Side-chain changes in a nanobody directed at a LytTR-type domain

The target was an HTH LytTR-type domain-containing protein from Ligilactobacillus saerimneri, possibly represented here by a single domain. The site combined exposed strands, their neighbouring loops and part of a helix. The binder was a 124-residue nanobody with three binding loops, CDR1 to CDR3.

Target sequence: MHVSFEPDTNLGPGEISIAVRAAEQTPAITALIHDIHRLVGKSRTVLPVRTNDRVLMLKYQNIILIEVNREVLTITTTDQTITTRGHLHQIVQELGPTFVQVSRYAILNLDHLQALEAGFSGAMVARLSANHRTTVSRRYLKQLEQRLGI

Starting nanobody: QVQLQESGGGLVQAGGSLRLSCAASEHISRPFDGGWFRQAPGKEREFVAAIDVIDGDTYYADSVKGRFTISRDNAKRTQYLQMSSLKPEDTAVYYCAAGAIVRVNGLLETKTYWGQGTQVTVSS

Backbone model:
């Protein structure tokens, strides 16, 4: 992969033009373009969460782990745990690039990942900030390792 | 410490079937990994089968594929090894294993638990 800077005096201050050149647009290239849009576009830093009587604004940097059990989401932050109704596939669309799904039931924040601890058959446990842990299922382990560069 | 309790071992003729059970204590609160290993006399302990408790996927050593089936009843905290088409080469002590997240002194830890083993003997 080759990456370079090319000045363009036709662009305004702070304006960027990015072109991805490849022989064909594979699913991997499409995912890359999507991630580039999130990096250079207007990025959210807050997750709004509806509870029974309010909407909580949770800063991404404080979110450690999101888990689901039967449509009940449990959102663990550095200082509290919040429950709300919802599904992982919907909430993942409202999260930033540091969030990675690690099982059918859990999304973790890489900024809070401290270690991976092995089971005996290839499954892993992610150790997170504030002594939290979640399981990384075998199906999701390869994609987590890719995100970590291991 | 109460951890894993195996049952169902015994003597069986070649070609027969046997079902091993392994019940986990309530102390093992968040299992993620279940499995069976075996050790024949004079040999090292070898992997037999595993189940990913979260996703339900199963994995087998090549020597038992198609003959053994691992399963789990989460409500009973019990995992099973159904053994069919048994051969004398399957004679071993079979050990249940469980990987789990457990609370120790208020802190979560990741631990692997082992049973004491149950003897399976397959006669010709």
């Amino acid at each position: 992969m080759h990456v370079s800077f090319e000045p363009d005096t036709n662009l305004g201050p702070g304006e960027i033009s990015i072109a991805v050149r490849a022989a064909e647009q594979t699913p991997a290239i499409t995912a890359l373009i999507h991630d580039i849009h999130r990096l250079v576009g207007k990025s959210r830093t807050v997750l709004p969460v509806r509870t029974n009587d309010r909407v909580l604004m949770l800063k991404y940097q404080n979110i450690i782990l999101i888990e689901v059990n039967r449509e009940v989401l449990t959102i663990t932050t550095t200082d509290q745990t919040i429950t709300t109704r919802g599904h992982l596939h919907q909430i993942v669309q409202e999260l930033g690039p540091t969030f990675v799904q690690v099982s059918r039931y859990a999304i973790l924040n890489l900024d809070h990942l401290q270690a991976l601890e092995a089971g005996f058959s290839g499954a892993m446990v992610a150790r997170l900030s504030a002594n939290h842990r979640t399981t990384v299922s075998r199906r999701y382990l390869k994609q987590l390792e890719q995100r970590l560069g291991i | 410490q109460v951890q894993l309790q195996e049952s169902g071992g015994g003597l069986v003729q070649a070609g027969g079937s046997l079902r091993l059970s392994c019940a986990a204590s309530e102390h093992i609160s968040r299992p993620f990994d279940g499995g069976w290993f075996r050790q024949a006399p004079g040999k090292e302990r070898e992997f037999v089968a595993a189940i990913d408790v979260i996703d339900g996927d199963t994995y087998y050593a090549d020597s038992v594929k198609g003959r053994f089936t691992i399963s789990r009843d989460n409500a009973k905290r019990t995992q099973y090894l159904q053994m069919s088409s048994l051969k004398p080469e399957d004679t071993a002590v079979y050990y249940c294993a469980a990987g789990a997240i457990v609370r120790v002194n208020g802190l979560l830890e990741t631990k692997t638990y082992w049973g004491q083993g149950t003897q399976v003997t397959v006669s010709s």

Residues are numbered sequentially along each chain, not by an antibody convention. All structures and outcomes described here are computed predictions, plausible but untested by experiment. Each trial mutated the nanobody and was compared with the best design so far, initially the starting sequence.

1. With glutamine in place of Ile101 in CDR3, the design ranked far lower. Isoleucine had rested against the target's Val125 and Arg133, whereas the variant could not be placed reliably on the target. A polar amide was probably a poor substitute for hydrocarbon beside the valine. Isoleucine was retained.

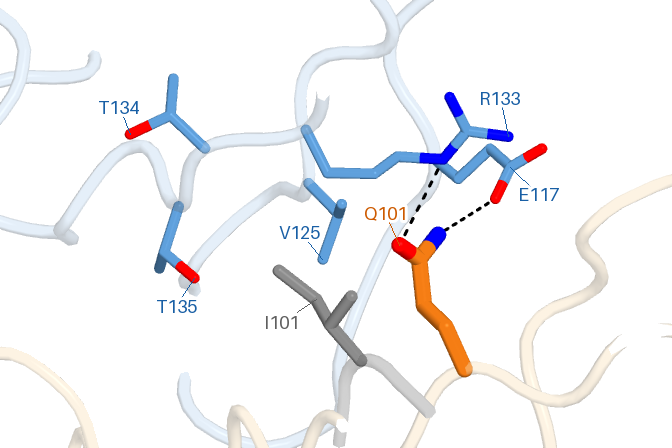
Glutamine in place of Ile101, near target Val125 and Arg133, with the old side chain gray, the new one orange and target residues blue. Throughout, dashed lines are the polar contacts of just the one model drawn; a bond that most other predictions lack is treated as absent in the text.

2. Phenylalanine in place of Ile54 in CDR2 was predicted to diminish binding greatly and was discarded. Both side chains touched the target's Tyr105 and Thr135, although the binder's Phe32 lost contact with target Gly119. The ring may have been too bulky, but these contacts hardly explained so large a loss.

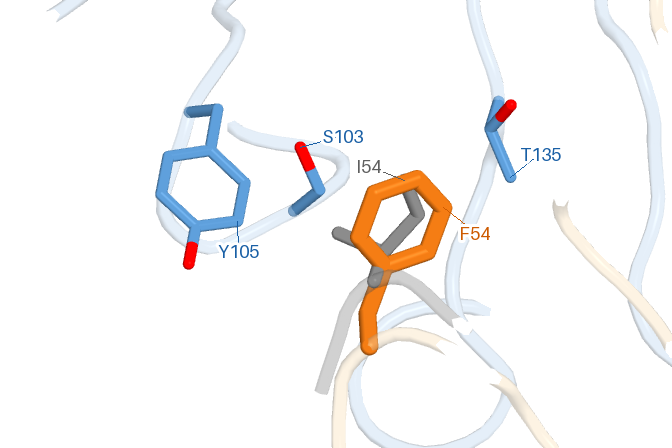
Phenylalanine in place of Ile54, with target Ser103, Tyr105 and Thr135.

3. Aspartate in place of Glu109 in CDR3 was expected to hurt and was not kept. Glutamate had only grazed the target's Arg133. The shorter aspartate lay close to target Glu117, suggesting that repulsion between like charges was the cost.

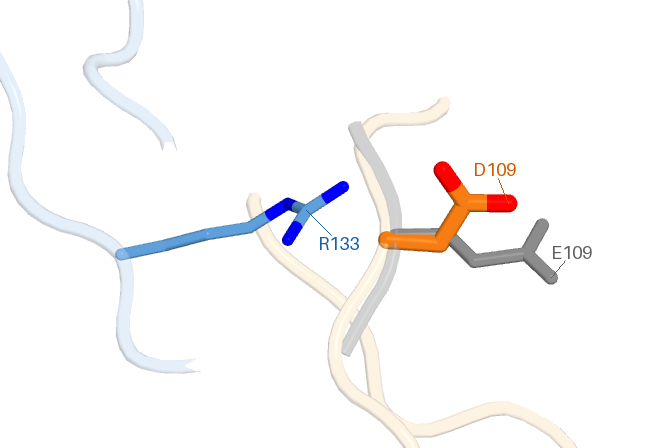
Aspartate in place of Glu109, with target Arg133.

4. Leucine in place of Phe32 in CDR1 left predicted binding much weaker. The ring had spanned the target's Gly119, Ala123, Val125 and Thr135; leucine reached only the valine and threonine. The binder's Ile101 and Thr110 also lost contact with that valine, and its Asp52 lost a hydrogen bond. The broad ring, which apparently supported the surrounding interface, was retained.

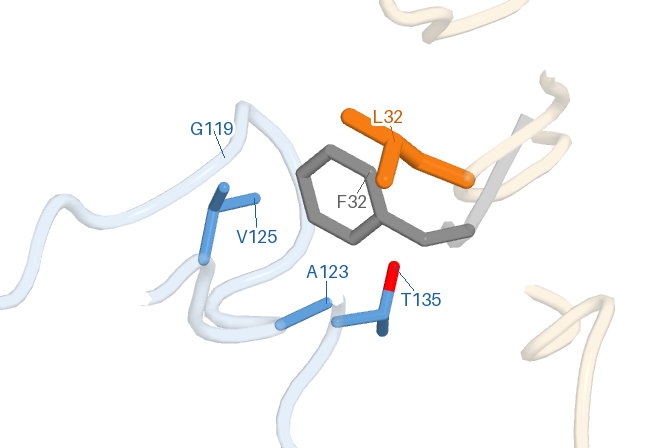
Leucine in place of Phe32, with target Gly119, Ala123, Val125 and Thr135.

5. Glycine in place of Asp33 in CDR1 ranked far lower and was dropped. Aspartate had lain against the target's Phe120 and hydrogen-bonded to its backbone. With glycine, no dependable binding arrangement emerged, plausibly because a polar anchor was gone and the loop had become more flexible.

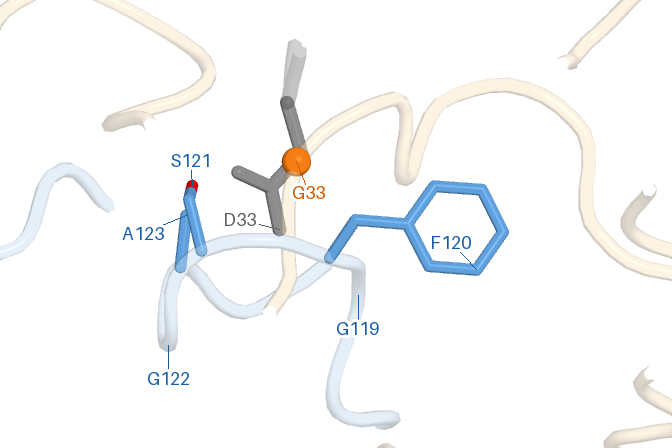
Glycine in place of Asp33, with the target loop from Gly119 to Ala123.

6. With lysine in place of Tyr59 in CDR2, the nanobody was predicted to bind more tightly, and it became the best design so far. Tyrosine had leaned on the target's Arg138; lysine met target Ser121 instead. The binder's Asp33 gained contact with target Gly119 and Ser121, and its Arg30 formed a salt bridge with target Glu67, while its Phe32 lost contact with target Gly119 and Ala123. The benefit may have come from this wider resettling, since lysine itself made no salt bridge.

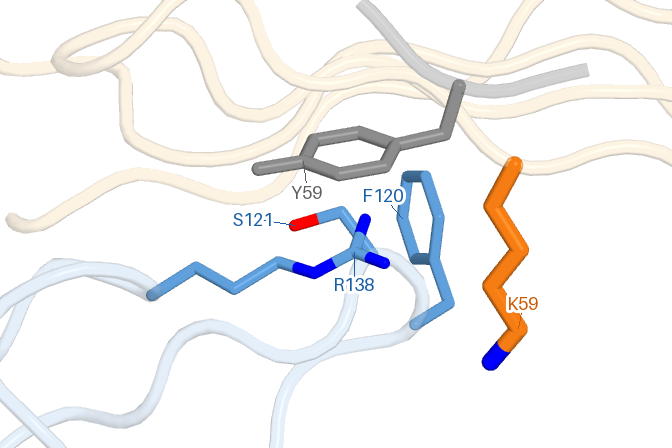
Lysine in place of Tyr59, with target Phe120, Ser121 and Arg138.

7. Tyrosine in place of Asp33 was expected to hurt severely and was rejected. Aspartate now nestled against the target's Gly119, Phe120 and Ser121, hydrogen-bonding to the loop's backbone and the serine side chain. The tyrosine variant could not be positioned with confidence. Together with the glycine result, this suggested a need for a compact hydrogen-bond acceptor.

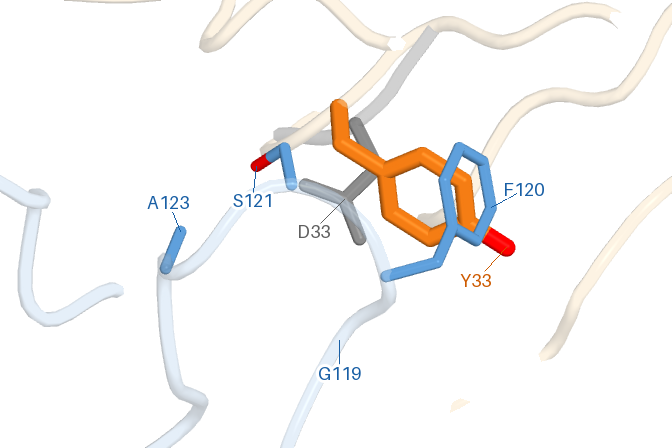
Tyrosine in place of Asp33, laid onto the earlier design's pose, with target Gly119, Phe120, Ser121 and Ala123.

8. Predicted binding was weaker with aspartate in place of Thr58 in CDR2, so threonine stayed. The position kept its backbone hydrogen bond to the target's Arg138, but the binder's Asp55 and Asp57 lost interactions with that arginine, and the salt bridge from binder Arg30 disappeared. Another negative charge may have unsettled an already acidic loop.

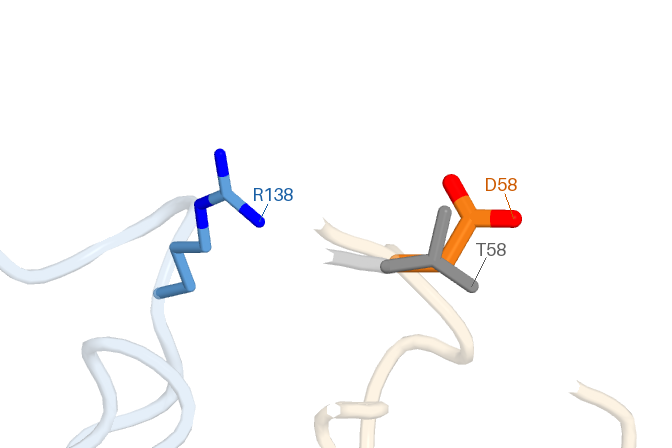
Aspartate in place of Thr58, with target Arg138.

9. Glycine in place of Thr58 ranked about the same and was not adopted. The backbone hydrogen bond to the target's Arg138 survived again, although the binder's Asp57 and Thr110 lost contact with target Arg138 and Val125, respectively. The threonine side chain thus seemed dispensable, and aspartate's penalty probably arose from what it introduced.

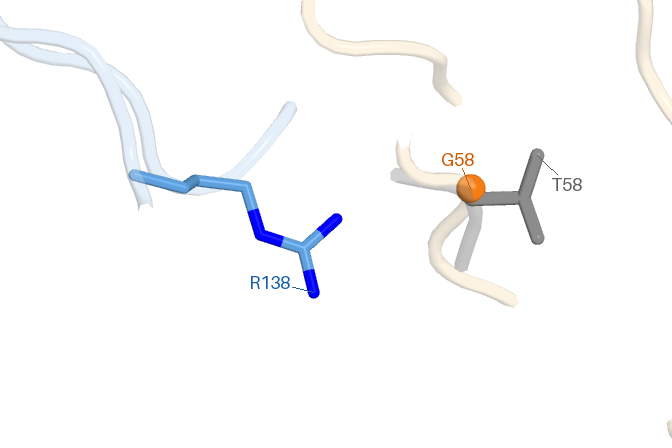
Glycine in place of Thr58, with target Arg138.

10. Alanine in place of Gly34 in CDR1, together with glutamine in place of Leu108 in CDR3, was predicted to boost binding, and both were carried forward. Alanine, like glycine, only brushed the target's Phe120. Glutamine preserved leucine's backbone hydrogen bonds to target Asn131 and Arg133, lay against target His132 and Arg133, and added a side-chain hydrogen bond to the arginine's backbone. An amide suits such an exposed strand, but alanine might also have steadied CDR1, and the two effects were not separated.

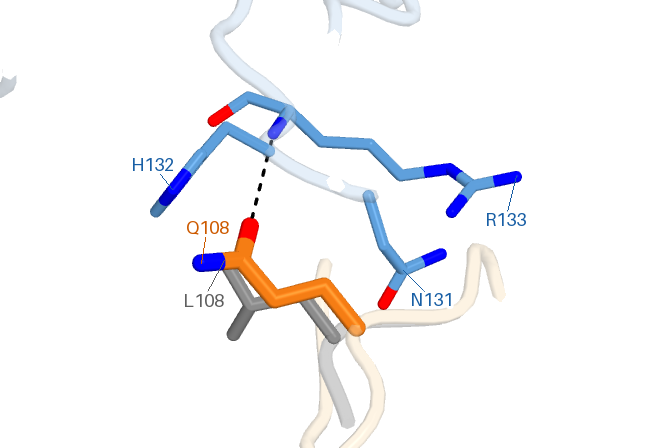
Glutamine in place of Leu108, with target Asn131, His132 and Arg133.

11. A variant with serine in place of Asp55 in CDR2 and isoleucine in place of Leu107 in CDR3 ranked far lower and was set aside. Aspartate had hydrogen-bonded to the target's Ser137 and the backbone of its Arg138 and Arg139; serine held no lasting contact, and neighbouring CDR2 interactions fell away. Isoleucine touched target Asn131 as leucine had. The contacts pointed towards the loss of aspartate, though neither mutation was tried alone.

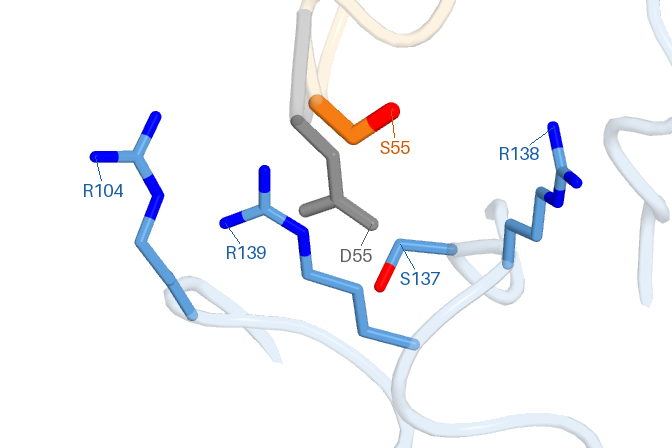
Serine in place of Asp55, with target Arg104, Ser137, Arg138 and Arg139.

12. With phenylalanine in place of Ala50 in CDR2, the design was predicted to bind more weakly, and alanine was retained. Both residues touched the target's Phe120 and Ser121. The binder's Phe32 and Thr112 gained contacts, but its Asp57 and Thr58 lost their hold on target Arg138. The larger side chain may have pushed that part of CDR2 away.

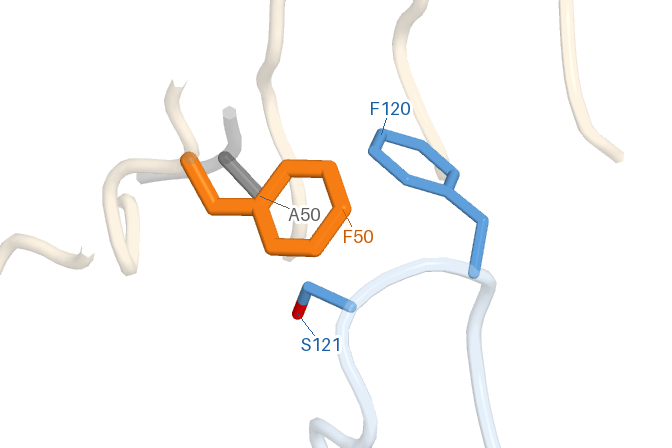
Phenylalanine in place of Ala50, with target Phe120 and Ser121.

13. Glutamate in place of Asp52 in CDR2 was expected to help and gave a new best design so far. Aspartate had hydrogen-bonded to the backbone of the target's Arg138; the longer glutamate instead rested against target Ala123 and Ser137. Meanwhile the binder's Asp55 exchanged its hydrogen bonds to the backbone of target Arg138 and Arg139 for a salt bridge with Arg139. The extra reach and new charge pairing presumably outweighed the lost bonds.

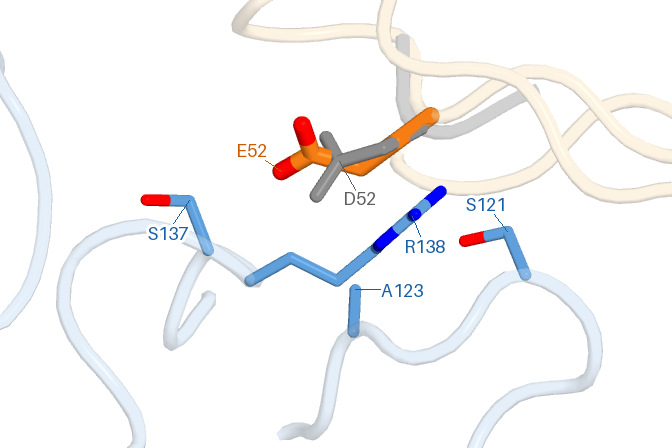
Glutamate in place of Asp52, with target Ser121, Ala123, Ser137 and Arg138.

14. Leucine in place of Ile101 ranked lower and was not kept. It touched the same target residues, Val125, Arg133 and Thr134, but the binder's Gln108 lost contact with target His132 and its Thr110 lost a hydrogen bond to target Arg133. Since glutamine had fared badly too, both nonpolar character and isoleucine's branching near the backbone seemed to matter.

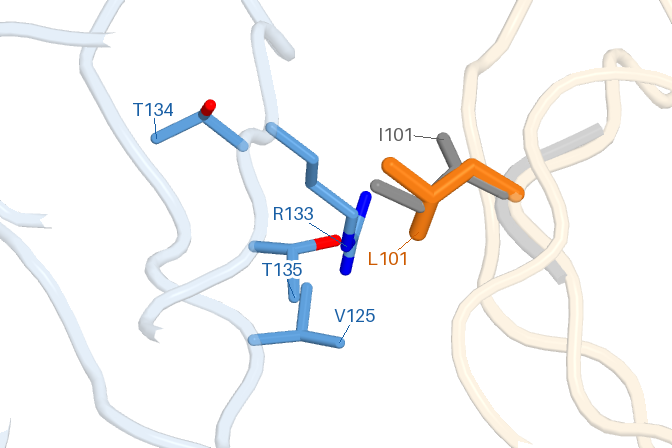
Leucine in place of Ile101, with target Val125, Arg133, Thr134 and Thr135.

15. Threonine in place of Asp55, combined with methionine in place of Leu107, was predicted to diminish binding, and neither was adopted. Threonine still touched the target's Arg139 but lacked aspartate's salt bridge to it and hydrogen bond to target Ser137, which bonded to the binder's Glu52 instead. Methionine maintained the contact with target Asn131. Losing the carboxylate was again a likely cause, though position 107 could have contributed.

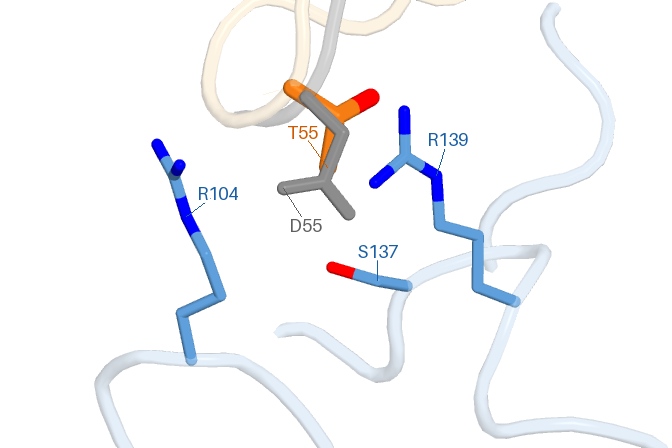
Threonine in place of Asp55, with target Arg104, Ser137 and Arg139.

16. Histidine in place of Thr112 in CDR3 left predicted binding essentially unchanged, and threonine stayed. Histidine made fuller contact with the target's Phe120, which threonine had only skimmed, but the binder's Asp33 and Lys59 no longer rested against target Ser121. Gain and loss may have cancelled.

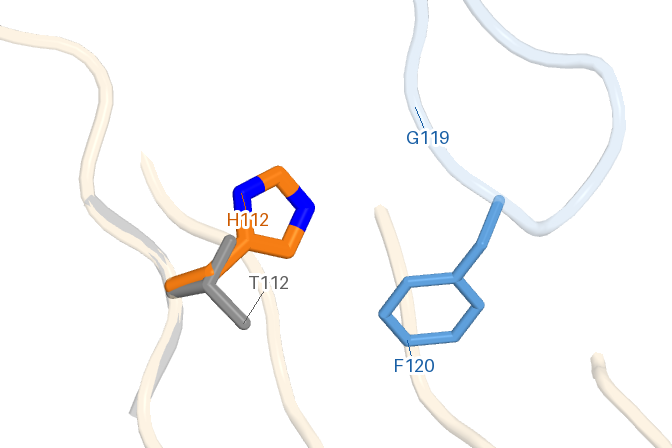
Histidine in place of Thr112, with target Gly119 and Phe120.

17. Tyrosine in place of Arg30 in CDR1 was expected to hurt and was discarded. Arginine had hydrogen-bonded to the backbone of the target's Arg133, whereas tyrosine found no stable partner. The binder's Asp55 also lost its salt bridge, and its Gln108 and Thr110 lost interactions with the target strand. A long, flexible donor apparently reached this backbone better than a rigid ring.

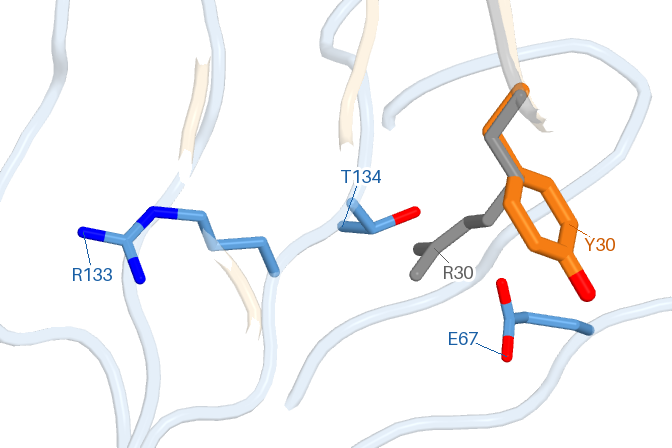
Tyrosine in place of Arg30, with target Glu67, Arg133 and Thr134.

18. With asparagine in place of Ala50, predicted binding was much weaker, and alanine remained. Asparagine hydrogen-bonded to the target's Ser121 and Arg138 but gave up alanine's contact with target Phe120, and the binder's Asp33 lost its hydrogen bond to that residue's backbone. The new bonds seemed to come at the expense of a more valuable anchor. As with phenylalanine, enlarging this position appeared to displace its neighbours.

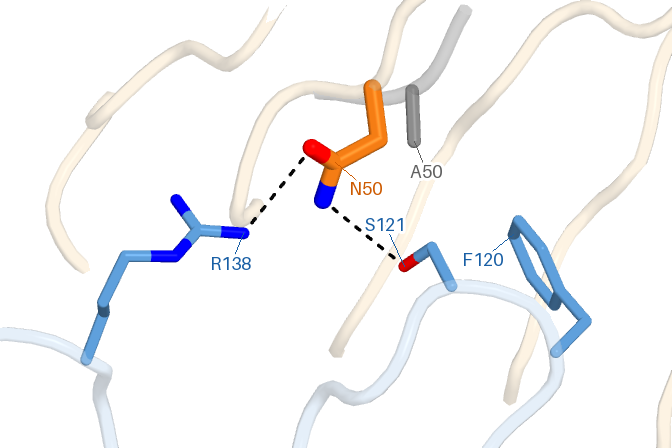
Asparagine in place of Ala50, with target Phe120, Ser121 and Arg138.

The best design overall came from trial 13 and ranked far higher than the start, with a confidently modelled interface. It carried alanine in place of Gly34, glutamate in place of Asp52, lysine in place of Tyr59 and glutamine in place of Leu108.

Final nanobody: QVQLQESGGGLVQAGGSLRLSCAASEHISRPFDAGWFRQAPGKEREFVAAIEVIDGDTKYADSVKGRFTISRDNAKRTQYLQMSSLKPEDTAVYYCAAGAIVRVNGLQETKTYWGQGTQVTVSS

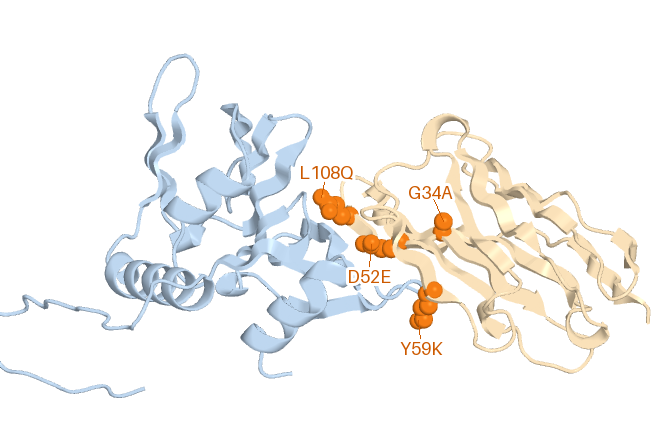
The final complex, with the target pale blue, the binder pale orange and side chains that differ from the start as orange spheres.

The predictions favored a binder that met three parts of this target. At the target loop from Gly119 to Ser121, they favored a compact hydrogen-bond acceptor, binder Asp33, with small, nonpolar Ala50 and Lys59 alongside. The binder's Phe37 and Ala97 also bordered target Phe120 but were never varied.

On the target strands around Val125 and Arg133 to Thr135, they favored the binder's broad Phe32 ring and branched Ile54 and Ile101. The exposed backbone of target Arg133 suited long hydrogen-bond donors, binder Arg30 and Gln108, although the latter was tested only together with Ala34.

Near the target's Ser137 to Arg139, they favored the reach of binder Glu52 and probably the carboxylate of Asp55, which joined the untested Asp57 in pairing with target Arg139. Binder positions 58 and 112 showed some tolerance.

The predictions disfavored removing or greatly enlarging the binder's side chain at 33, enlarging those at 50 or 54, shrinking the ring at 32, making 101 polar, and placing aspartate at 58 or, close to target Glu117, at 109. Added contacts were not favored when they came at the cost of established anchors.